# Designing an antibody against a DUF982 domain protein

An arginine in a short loop between two helices marks this site on a DUF982 domain-containing protein from the Rhizobium/Agrobacterium group. The binder is an antibody Fv, and its residues are always labelled heavy or light, numbered sequentially along each chain. Every structure and binding effect described here comes from prediction rather than measurement.

Target sequence: MSGGQKMISSSAREDIVQWRVPVAIRIGYGPIELVQGPAEACRYLADRWPFVGGTYHDLAESRCRAAMYRRASVEEARNIFISAAQEACLLD

Starting design: VH: QVQLQQSGAEVMKPGASVKISCKGTGYNVLKRFMEWVKQRPGHGLERIGEIFLKTGYTNYNEKFRGKATFTADKSSKTAYMQLSSLTSEDSAVYYCARQDNYNFAMDYWGQGTSVTVSS VL: DVLMTQTPLSLPVSLGDQASISCRSSQSFLYDDGEEFLEWYLQKPGQSPKLLIYKVSNLESGVPDRFSGSGSGTDFTLKISRVEAEDLGVYYCFQMPFESSTFGGGTKLEIK

In silico complex, binder last:
């Protein structure tokens, strides 16, 4: 699953849903890809993850999805995504 | 059918520690967060924090940091909450609840565990 | 810190009445996709809380359609179109954002 992303630009409180620093990953022999935030992270975890059944994969999916809705810390979700990427040997 | 079965009532002395259990059945317990909630008479409901059983990852409401400690036993699919340095303010009913993966609401709750702290 | 204020604290009704319970938060959590995560729970006497409504207006499975939720921003409402005896108990609102997750103080729905 991946959540949609839509910015509220008027009088509502403006919140940042992207990471201050993207996470660089490489899938197989492909190019380096920059993951900008939890929404992109959810799409990678759901659709492009090469490793099944990892310890951190389920947690990362949960926290990145939650972070899109501010139910979890946006930067903590980044740390957890890094753990999942490290487990899957994707960190650049 | 989803069930959360909590351990029985506890009567404790001030300064002691207590450990409460919550066992989940009827769903993939390891792939869900388990929430803990406190209810004192006259004080409503207070969220304590959450644990992801598969990894042991925890988050605490700051009010309960140092008071509550969550652990889990993956093989028995059981979450634990330890309360330390008990005072009369810790006398309450404590609930565990399952967090829904989609909307993050607490969709199933345990029966509650009463903790009474008295000298 | 987010403060969730429920009014009234006690709501005496006759069976068959319409009931309305208010929940106000000290700040808005309207996010990127326009979704809001406010929940309502009912705790009947002697029972654990039960989820009634999630994401402001969505009824949890098994909840009768006489219940409805509405609101946006900082002001939210739970309505019961025709109160039945099984609806009596304490209603709690809950705002979802992790760092500010908190319950309202509760509203006791009781017979006049």
């Amino acid at each position: 699953m991946s959540g949609g992303q839509k910015m509220i630009s008027s009088s509502a409180r403006e919140d940042i849903v992207q990471w201050r620093v993207p996470v660089a990953i490489r899938i197989g022999y492909g190019p380096i890809e920059l993951v900008q935030g939890p929404a992109e992270a959810c799409r990678y975890l759901a659709d492009r993850w090469p490793f099944v059944g990892g310890t951190y994969h389920d947690l990362a999916e949960s926290r990145c999805r939650a972070a899109m809705y501010r139910r979890a810390s946006v930067e903590e979700a980044r740390n957890i995504f890094i753990s999942a990427a490290q487990e899957a040997c994707l960190l650049d | 059918q989803v069930q959360l079965q909590q351990s029985g009532a506890e009567v404790m002395k001030p300064g002691a520690s207590v450990k409460i259990s919550c066992k989940g059945t009827g769903y993939n317990v390891l792939k869900r967060f388990m929430e803990w909630v406190k209810q004192r008479p006259g004080h409503g409901l207070e969220r304590i924090g959450e644990i992801f059983l598969k990894t042991g990852y925890t988050n605490y409401n700051e009010k309960f940091r140092g008071k509550a400690t969550f652990t889990a036993d993956k093989s028995s699919k059981t979450a634990y909450m330890q309360l330390s340095s008990l005072t009369s303010e810790d006398s309450a009913v404590y609930y565990c609840a399952r967090q829904d993966n989609y909307n993050f609401a607490m969709d199933y709750w345990g029966q509650g565990t009463s903790v009474t702290v008295s000298s | 810190d987010v403060l969730m204020t429920q009014t009234p604290l006690s709501l005496p009704v006759s069976l068959g009445d319409q009931a309305s319970i208010s929940c106000r938060s000290s700040q808005s959590f309207l996010y990127d996709d326009g979704e809001e995560f406010l929940e309502w729970y009912l705790q009947k006497p002697g029972q654990s809380p039960k989820l009634l409504i999630y994401k402001v207006s969505n009824l949890e499975s098994g909840v009768p359609d006489r219940f409805s939720g509405s609101g946006s921003g900082t002001d939210f409402t739970l309505k019961i179109s025709r109160v039945e005896a099984e609806d009596l108990g304490v209603y709690y609102c809950f705002q979802m954002p992790f760092e500010s997750s908190t319950f309202g103080g509760g509203t006791k729905l009781e017979i006049k």

At the outset, the heavy chain covers the target helix running through Asp58, Leu59, Arg63 and Arg65, while the light chain meets target Tyr69 and the loop holding Arg71. Each candidate is compared with the parent sequence, the best design so far.

## Candidate 1

How would you rate aspartate in place of both heavy Glu35 and heavy Tyr57, with glutamate in place of light Phe98? Very harmful, by prediction.

In the parent, heavy Glu35 forms a salt bridge with target Arg71, heavy Tyr57 rests on target Leu59, Glu76 and Ile80, and light Phe98 touches target Ala72. The candidate cannot be placed reliably, so its contacts are unknown. One plausible cost is trading the broad tyrosine ring for a small acid near target Glu76.

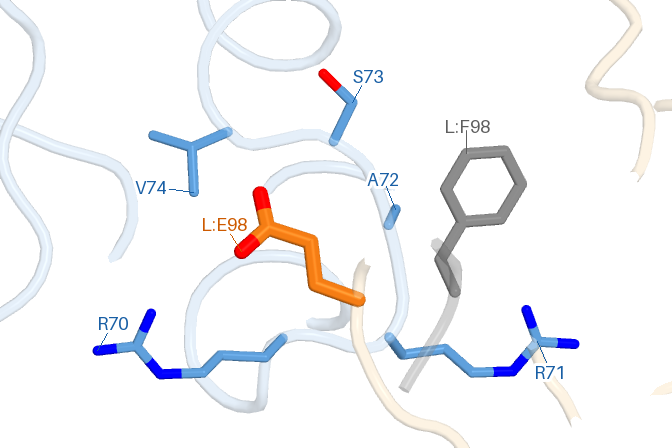
Glutamate in place of light Phe98 near target Arg70, Arg71 and Ala72, with the old side chain gray, the new one orange and the target blue. Dashes in these pictures mark polar contacts in a single prediction; the text follows the consensus of the predictions, so the two can differ.

## Candidate 2

Does tyrosine in place of heavy Phe33, with leucine in place of both heavy Asn101 and light Asp33, raise, lower or preserve binding? It lowers predicted binding sharply.

Heavy Tyr33 keeps the contact with target Arg63 but loses Leu59. Heavy position 101 still only grazes target Arg65, while light Leu33 gains packing against target Met68 and Tyr69. Losing the hydrophobic Leu59 contact may matter, but these changes hardly explain so large a drop.

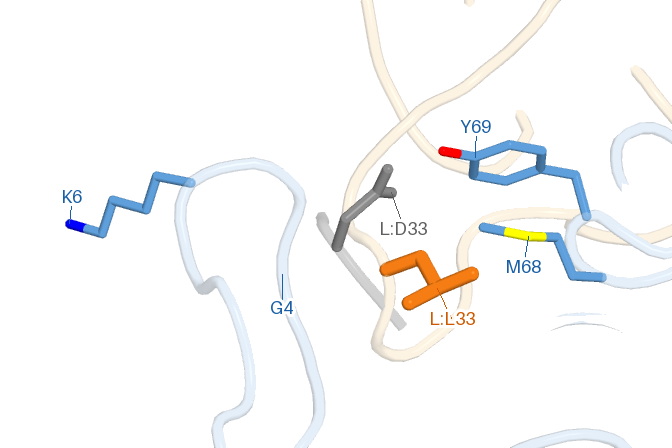
Leucine in place of light Asp33, near target Met68 and Tyr69.

## Candidate 3

Which way would binding move with serine in place of both light Asp32 and light Met96, isoleucine in place of light Glu35, and glutamate in place of light Phe98? Up, the prediction says.

Light Ser96 adds hydrogen bonds to target Arg71, where methionine only packed. Light Ser32 hydrogen-bonds to target Asp15, an acid better suited to a hydroxyl than to another carboxylate. Light Ile35 settles against the ring of target Tyr69, and light Glu98 keeps the backbone hydrogen bond to target Arg70. Although heavy Gln99 loses its bond to target Arg63, the substitutions succeed as a group and enter the parent sequence.

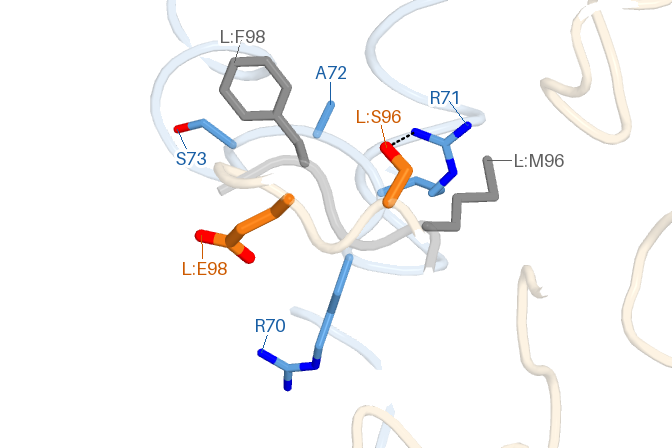
Glutamate in place of light Phe98 and serine in place of light Met96, beside target Arg70 through Ser73.

## Candidate 4

Is the binder weaker or stronger with phenylalanine in place of heavy Tyr102, histidine in place of heavy Phe104, and valine in place of light Ile35? Much weaker, as modelled.

Heavy Phe102 and light Val35 keep their predecessors' partners. Heavy His104 still touches target Ala66 and Arg71 but no longer Arg65, and heavy Asn101 loses its backbone hydrogen bond to that same arginine. A smaller, more polar ring may span this surface less well.

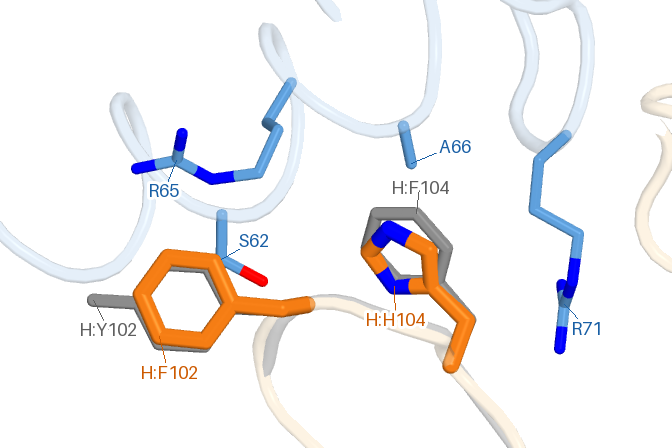
Histidine in place of heavy Phe104 and phenylalanine in place of heavy Tyr102 near target Arg65, Ala66 and Arg71, with the parent laid onto the new pose.

## Candidate 5

Would it hurt binding to put proline in place of heavy Phe33, arginine in place of heavy Phe52, glutamine in place of light Tyr31, and valine in place of light Ser32? Yes, it is predicted to hurt badly.

No dependable pose emerges. Both phenylalanines covered target Leu59, a hydrophobic patch that proline and arginine probably serve poorly. The light substitutions also remove the ring that lay on target Arg70 and the hydroxyl that bonded to target Asp15.

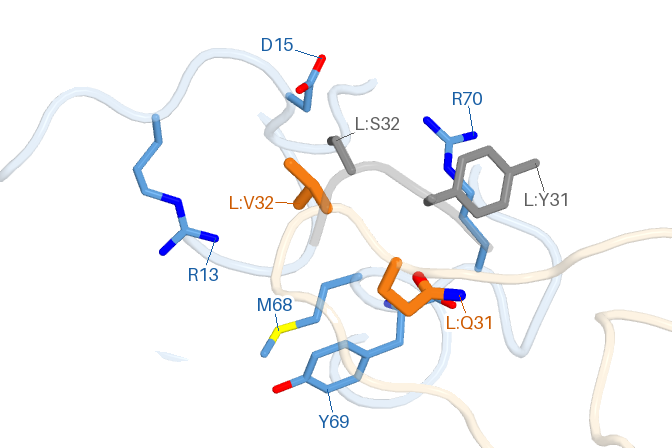
Valine in place of light Ser32 and glutamine in place of light Tyr31, laid onto the parent's pose near target Asp15 and Arg70.

## Candidate 6

Is affinity gained with serine in place of heavy Phe104, glycine in place of light Ser32, and methionine in place of light Glu39? No, predicted affinity falls steeply.

Heavy Phe104 spanned target Arg65, Ala66 and Arg71, whereas serine makes no lasting contact. Light Gly32 gives up the hydrogen bond to target Asp15, light Met39 finds no partner, and the binder shifts, bringing light Glu99 near the like-charged target Glu76. The missing ring is a likely contributor.

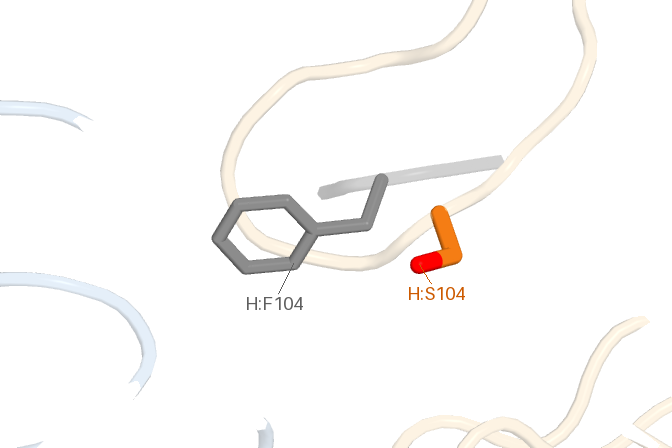
Serine in place of heavy Phe104, with the parent laid onto the new pose.

## Candidate 7

What is your verdict on lysine in place of heavy Asn101, asparagine in place of light Asp33, and histidine in place of light Ser101? Beneficial, most likely, going by the prediction.

Light His101 hydrogen-bonds to target Arg71, which the shorter serine did not engage. Heavy Lys101 loses the backbone bond to target Arg65, and light Asn33 merely brushes target Met68 and Tyr69. Histidine offers the clearest explanation, though it is not tested alone. All three substitutions carry forward.

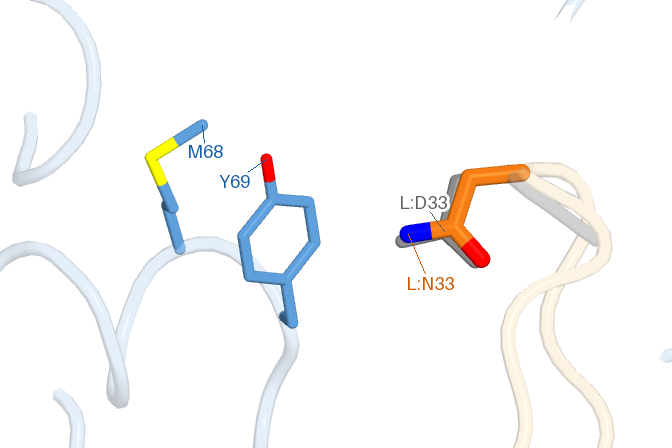
Asparagine in place of light Asp33 near target Met68 and Tyr69, with the parent laid onto the new pose.

## Candidate 8

Is binding raised, lowered or preserved by aspartate in place of heavy Phe52, methionine in place of heavy Tyr57, and glutamate in place of light Leu30? The computation lowers it greatly.

Heavy Asp52 still touches target Leu59 but loses Asp58, whose charge it now shares. Heavy Met57 trades target Glu76 for Arg63, while light Glu30 keeps the backbone bond to target Arg13. The salt bridge from heavy Lys54 to target Asp58 also disappears. Stripping aromatic cover from Leu59 probably contributes.

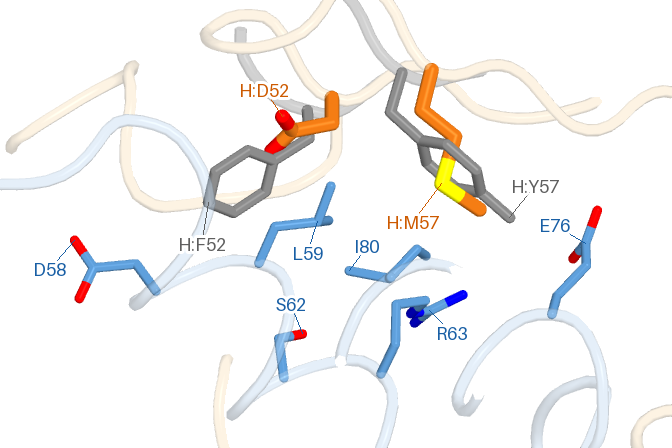
Methionine in place of heavy Tyr57 and aspartate in place of heavy Phe52, among target Asp58, Leu59, Arg63, Glu76 and Ile80.

## Candidate 9

Relative to the parent sequence, what would you expect from arginine in place of heavy Phe52, histidine in place of heavy Lys54, and phenylalanine in place of light Glu98? Far lower predicted binding.

The complex has no trustworthy pose. The candidate removes the ring on target Asp58 and Leu59, the lysine paired with Asp58, and the glutamate lying along the target's arginine-rich loop. The starting design accommodates light Phe98, so suspicion falls more on the heavy substitutions.

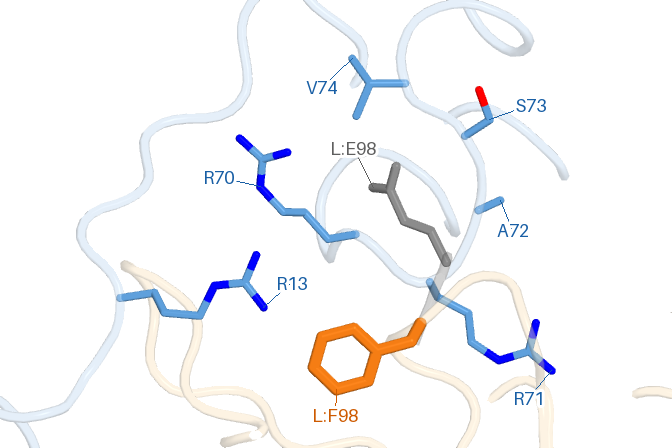
Phenylalanine in place of light Glu98, laid onto the parent's pose near target Arg70 through Val74.

## Candidate 10

Weaker or stronger: the binder with glutamine in place of both heavy Glu50 and light Ser28, arginine in place of heavy Lys54, and tyrosine in place of heavy Lys101? Far weaker, in the model.

Heavy Gln50 reduces the salt bridge with target Arg63 to a hydrogen bond. Heavy Arg54 stays paired with target Asp58, and heavy Tyr101 gains packing on target Arg65. The binder shifts, however, and light positions 28 and 31 both leave target Arg13. The lost charge pair may be part of the cost.

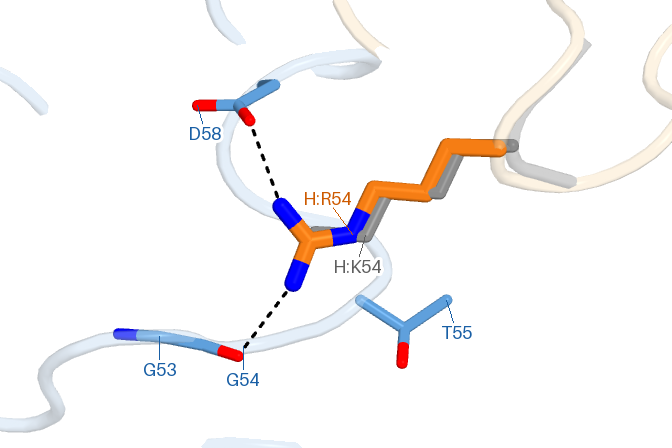
Arginine in place of heavy Lys54, near target Gly53, Thr55 and Asp58.

## Candidate 11

Would tryptophan in place of heavy Tyr102, valine in place of light Tyr31, and threonine in place of light Ser32 hurt how this binder sticks? No, little effect is predicted.

Heavy Trp102 lies on target Arg65 as tyrosine did, and light Thr32 hydrogen-bonds to target Asp15. Light Val31 exchanges contacts with target Arg13, Asp15 and Arg70 for one with Glu14, suggesting that those contacts are dispensable or compensated here. The parent sequence stays.

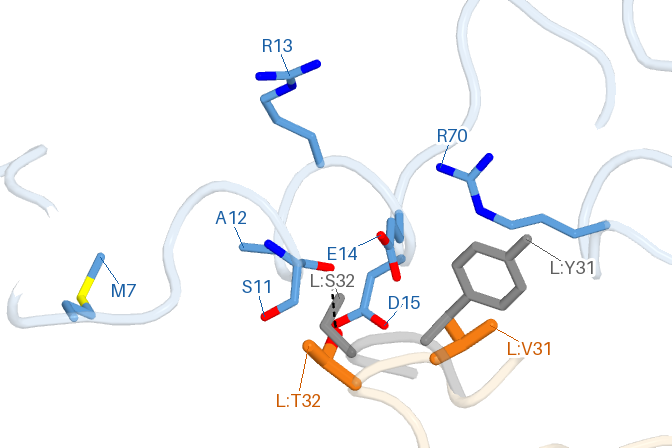
Valine in place of light Tyr31 and threonine in place of light Ser32, near target Arg13, Glu14, Asp15 and Arg70.

## Candidate 12

Does affinity improve with aspartate in place of heavy Lys54 and asparagine in place of both light Tyr31 and light Ser96? No, computed affinity drops.

Heavy Asp54 puts a negative charge beside target Asp58, plausibly turning attraction into repulsion. Light Asn31 retains only a faint touch on target Tyr69. Light Asn96 keeps serine's bonds to target Arg71, but heavy Phe104 and light His101 lose theirs, and the positive heavy Arg47 now sits near that arginine.

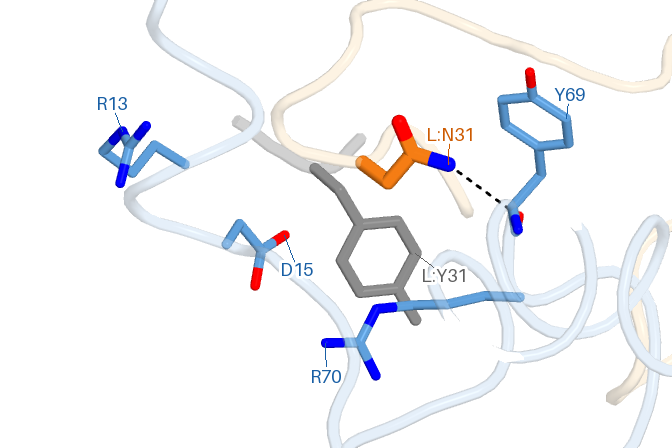
Asparagine in place of light Tyr31, near target Arg13, Asp15, Tyr69 and Arg70.

## Candidate 13

How would you judge valine in place of light Leu30, methionine in place of light Ser96, glycine in place of light Glu98, and serine in place of light His101? Harmful, most likely, as predicted.

Light Met96 and Ser101 restore starting residues and surrender their hydrogen bonds to target Arg71. Light Gly98 keeps the backbone bond to target Arg70 but loses its packing along the loop. The pose moves, and light Val30 leaves target Arg13. A new salt bridge from light Glu39 to target Arg71 apparently cannot compensate.

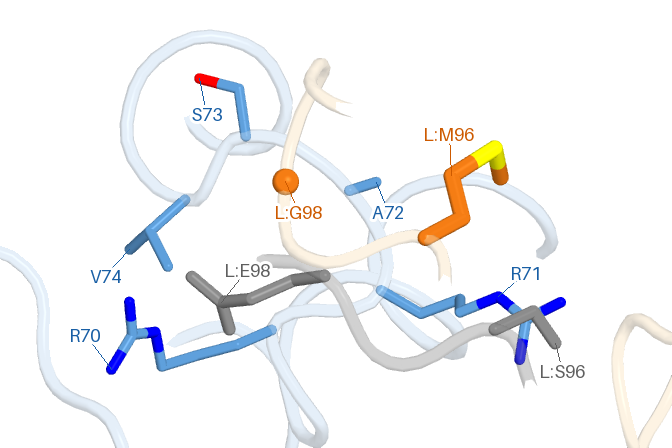
Glycine in place of light Glu98 and methionine in place of light Ser96, beside target Arg70 through Val74.

## Candidate 14

Would tryptophan in place of heavy Phe33, glycine in place of heavy Lys54, and leucine in place of light Pro97 raise, lower or preserve binding? They are predicted to raise it.

Heavy Trp33 keeps the packing on target Leu59 and Arg63 and adds a hydrogen bond to Ser62, which phenylalanine's ring cannot make. Light Leu97 hardly touches the target, but nearby light Glu99 now bonds to target Ser73, and light His101 to the backbone of target Arg71. Heavy Gly54 and heavy Lys31 are both left without salt bridges to target Asp58, so those pairs seem expendable here. All three substitutions are kept.

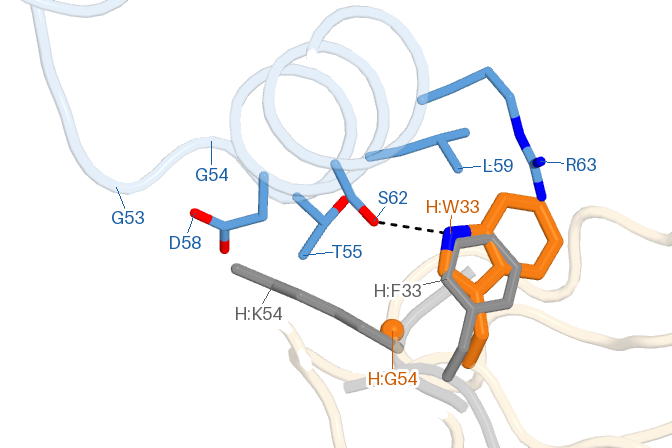
Tryptophan in place of heavy Phe33 and glycine in place of heavy Lys54, near target Asp58, Leu59, Ser62 and Arg63.

## Candidate 15

Should binding rise or fall with leucine in place of both heavy Glu50 and heavy Phe52, glycine in place of heavy Phe104, and arginine in place of light Ser32? It is expected to fall a long way.

The prediction settles on no convincing pose. The acid paired with target Arg63, the rings on target Leu59 and Ala66, and the hydroxyl at target Asp15 all go at once, so no single loss can be blamed.

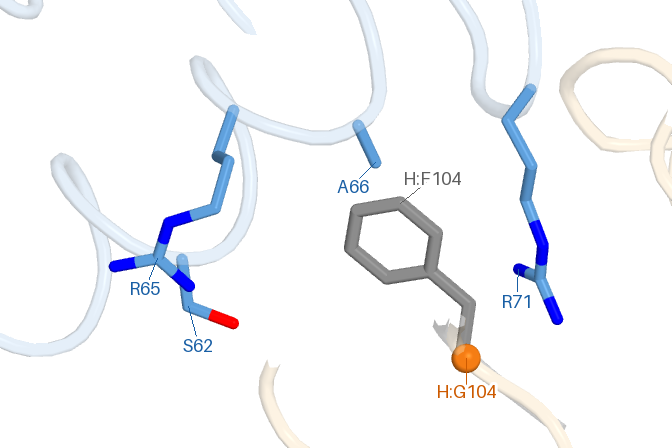
Glycine in place of heavy Phe104, laid onto the parent's pose near target Arg65, Ala66 and Arg71.

## What this target wants

The best design is candidate 14, which also carries the substitutions of candidates 3 and 7. It is predicted to bind far better than the start, with a confidently modelled interface.

Final design: VH: QVQLQQSGAEVMKPGASVKISCKGTGYNVLKRWMEWVKQRPGHGLERIGEIFLGTGYTNYNEKFRGKATFTADKSSKTAYMQLSSLTSEDSAVYYCARQDKYNFAMDYWGQGTSVTVSS VL: DVLMTQTPLSLPVSLGDQASISCRSSQSFLYSNGIEFLEWYLQKPGQSPKLLIYKVSNLESGVPDRFSGSGSGTDFTLKISRVEAEDLGVYYCFQSLEESHTFGGGTKLEIK

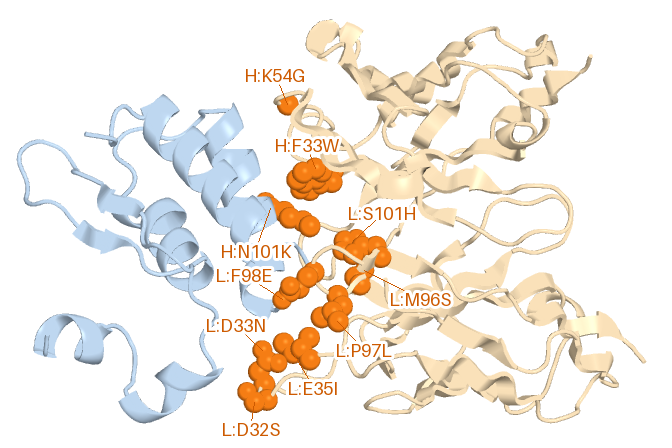
The final complex, with the target pale blue, the binder pale orange and the side chains that differ from the start as orange spheres.

Because substitutions come in groups, these preferences are inferences. On the heavy chain, the predictions favor aromatic cover for target Leu59 from Trp33, Phe52 and Tyr57, with tryptophan also bonding to target Ser62. They favor heavy Phe104 across target Arg65, Ala66 and Arg71, a large ring at heavy 102 on target Arg65, and heavy Glu50 opposite target Arg63.

On the light chain, they favor polar partners for the target loop: Ser96 and His101 at Arg71, Glu98 in a salt bridge with Arg70, and Glu99 at Ser73. A small hydroxyl side chain at light 32 suits target Asp15, and hydrophobic light Ile35 suits target Tyr69.

The predictions argue against shrinking or charging the heavy-chain aromatics, neutralizing heavy Glu50, placing acids beside target Asp58, and removing the hydrogen-bond partners of target Arg71.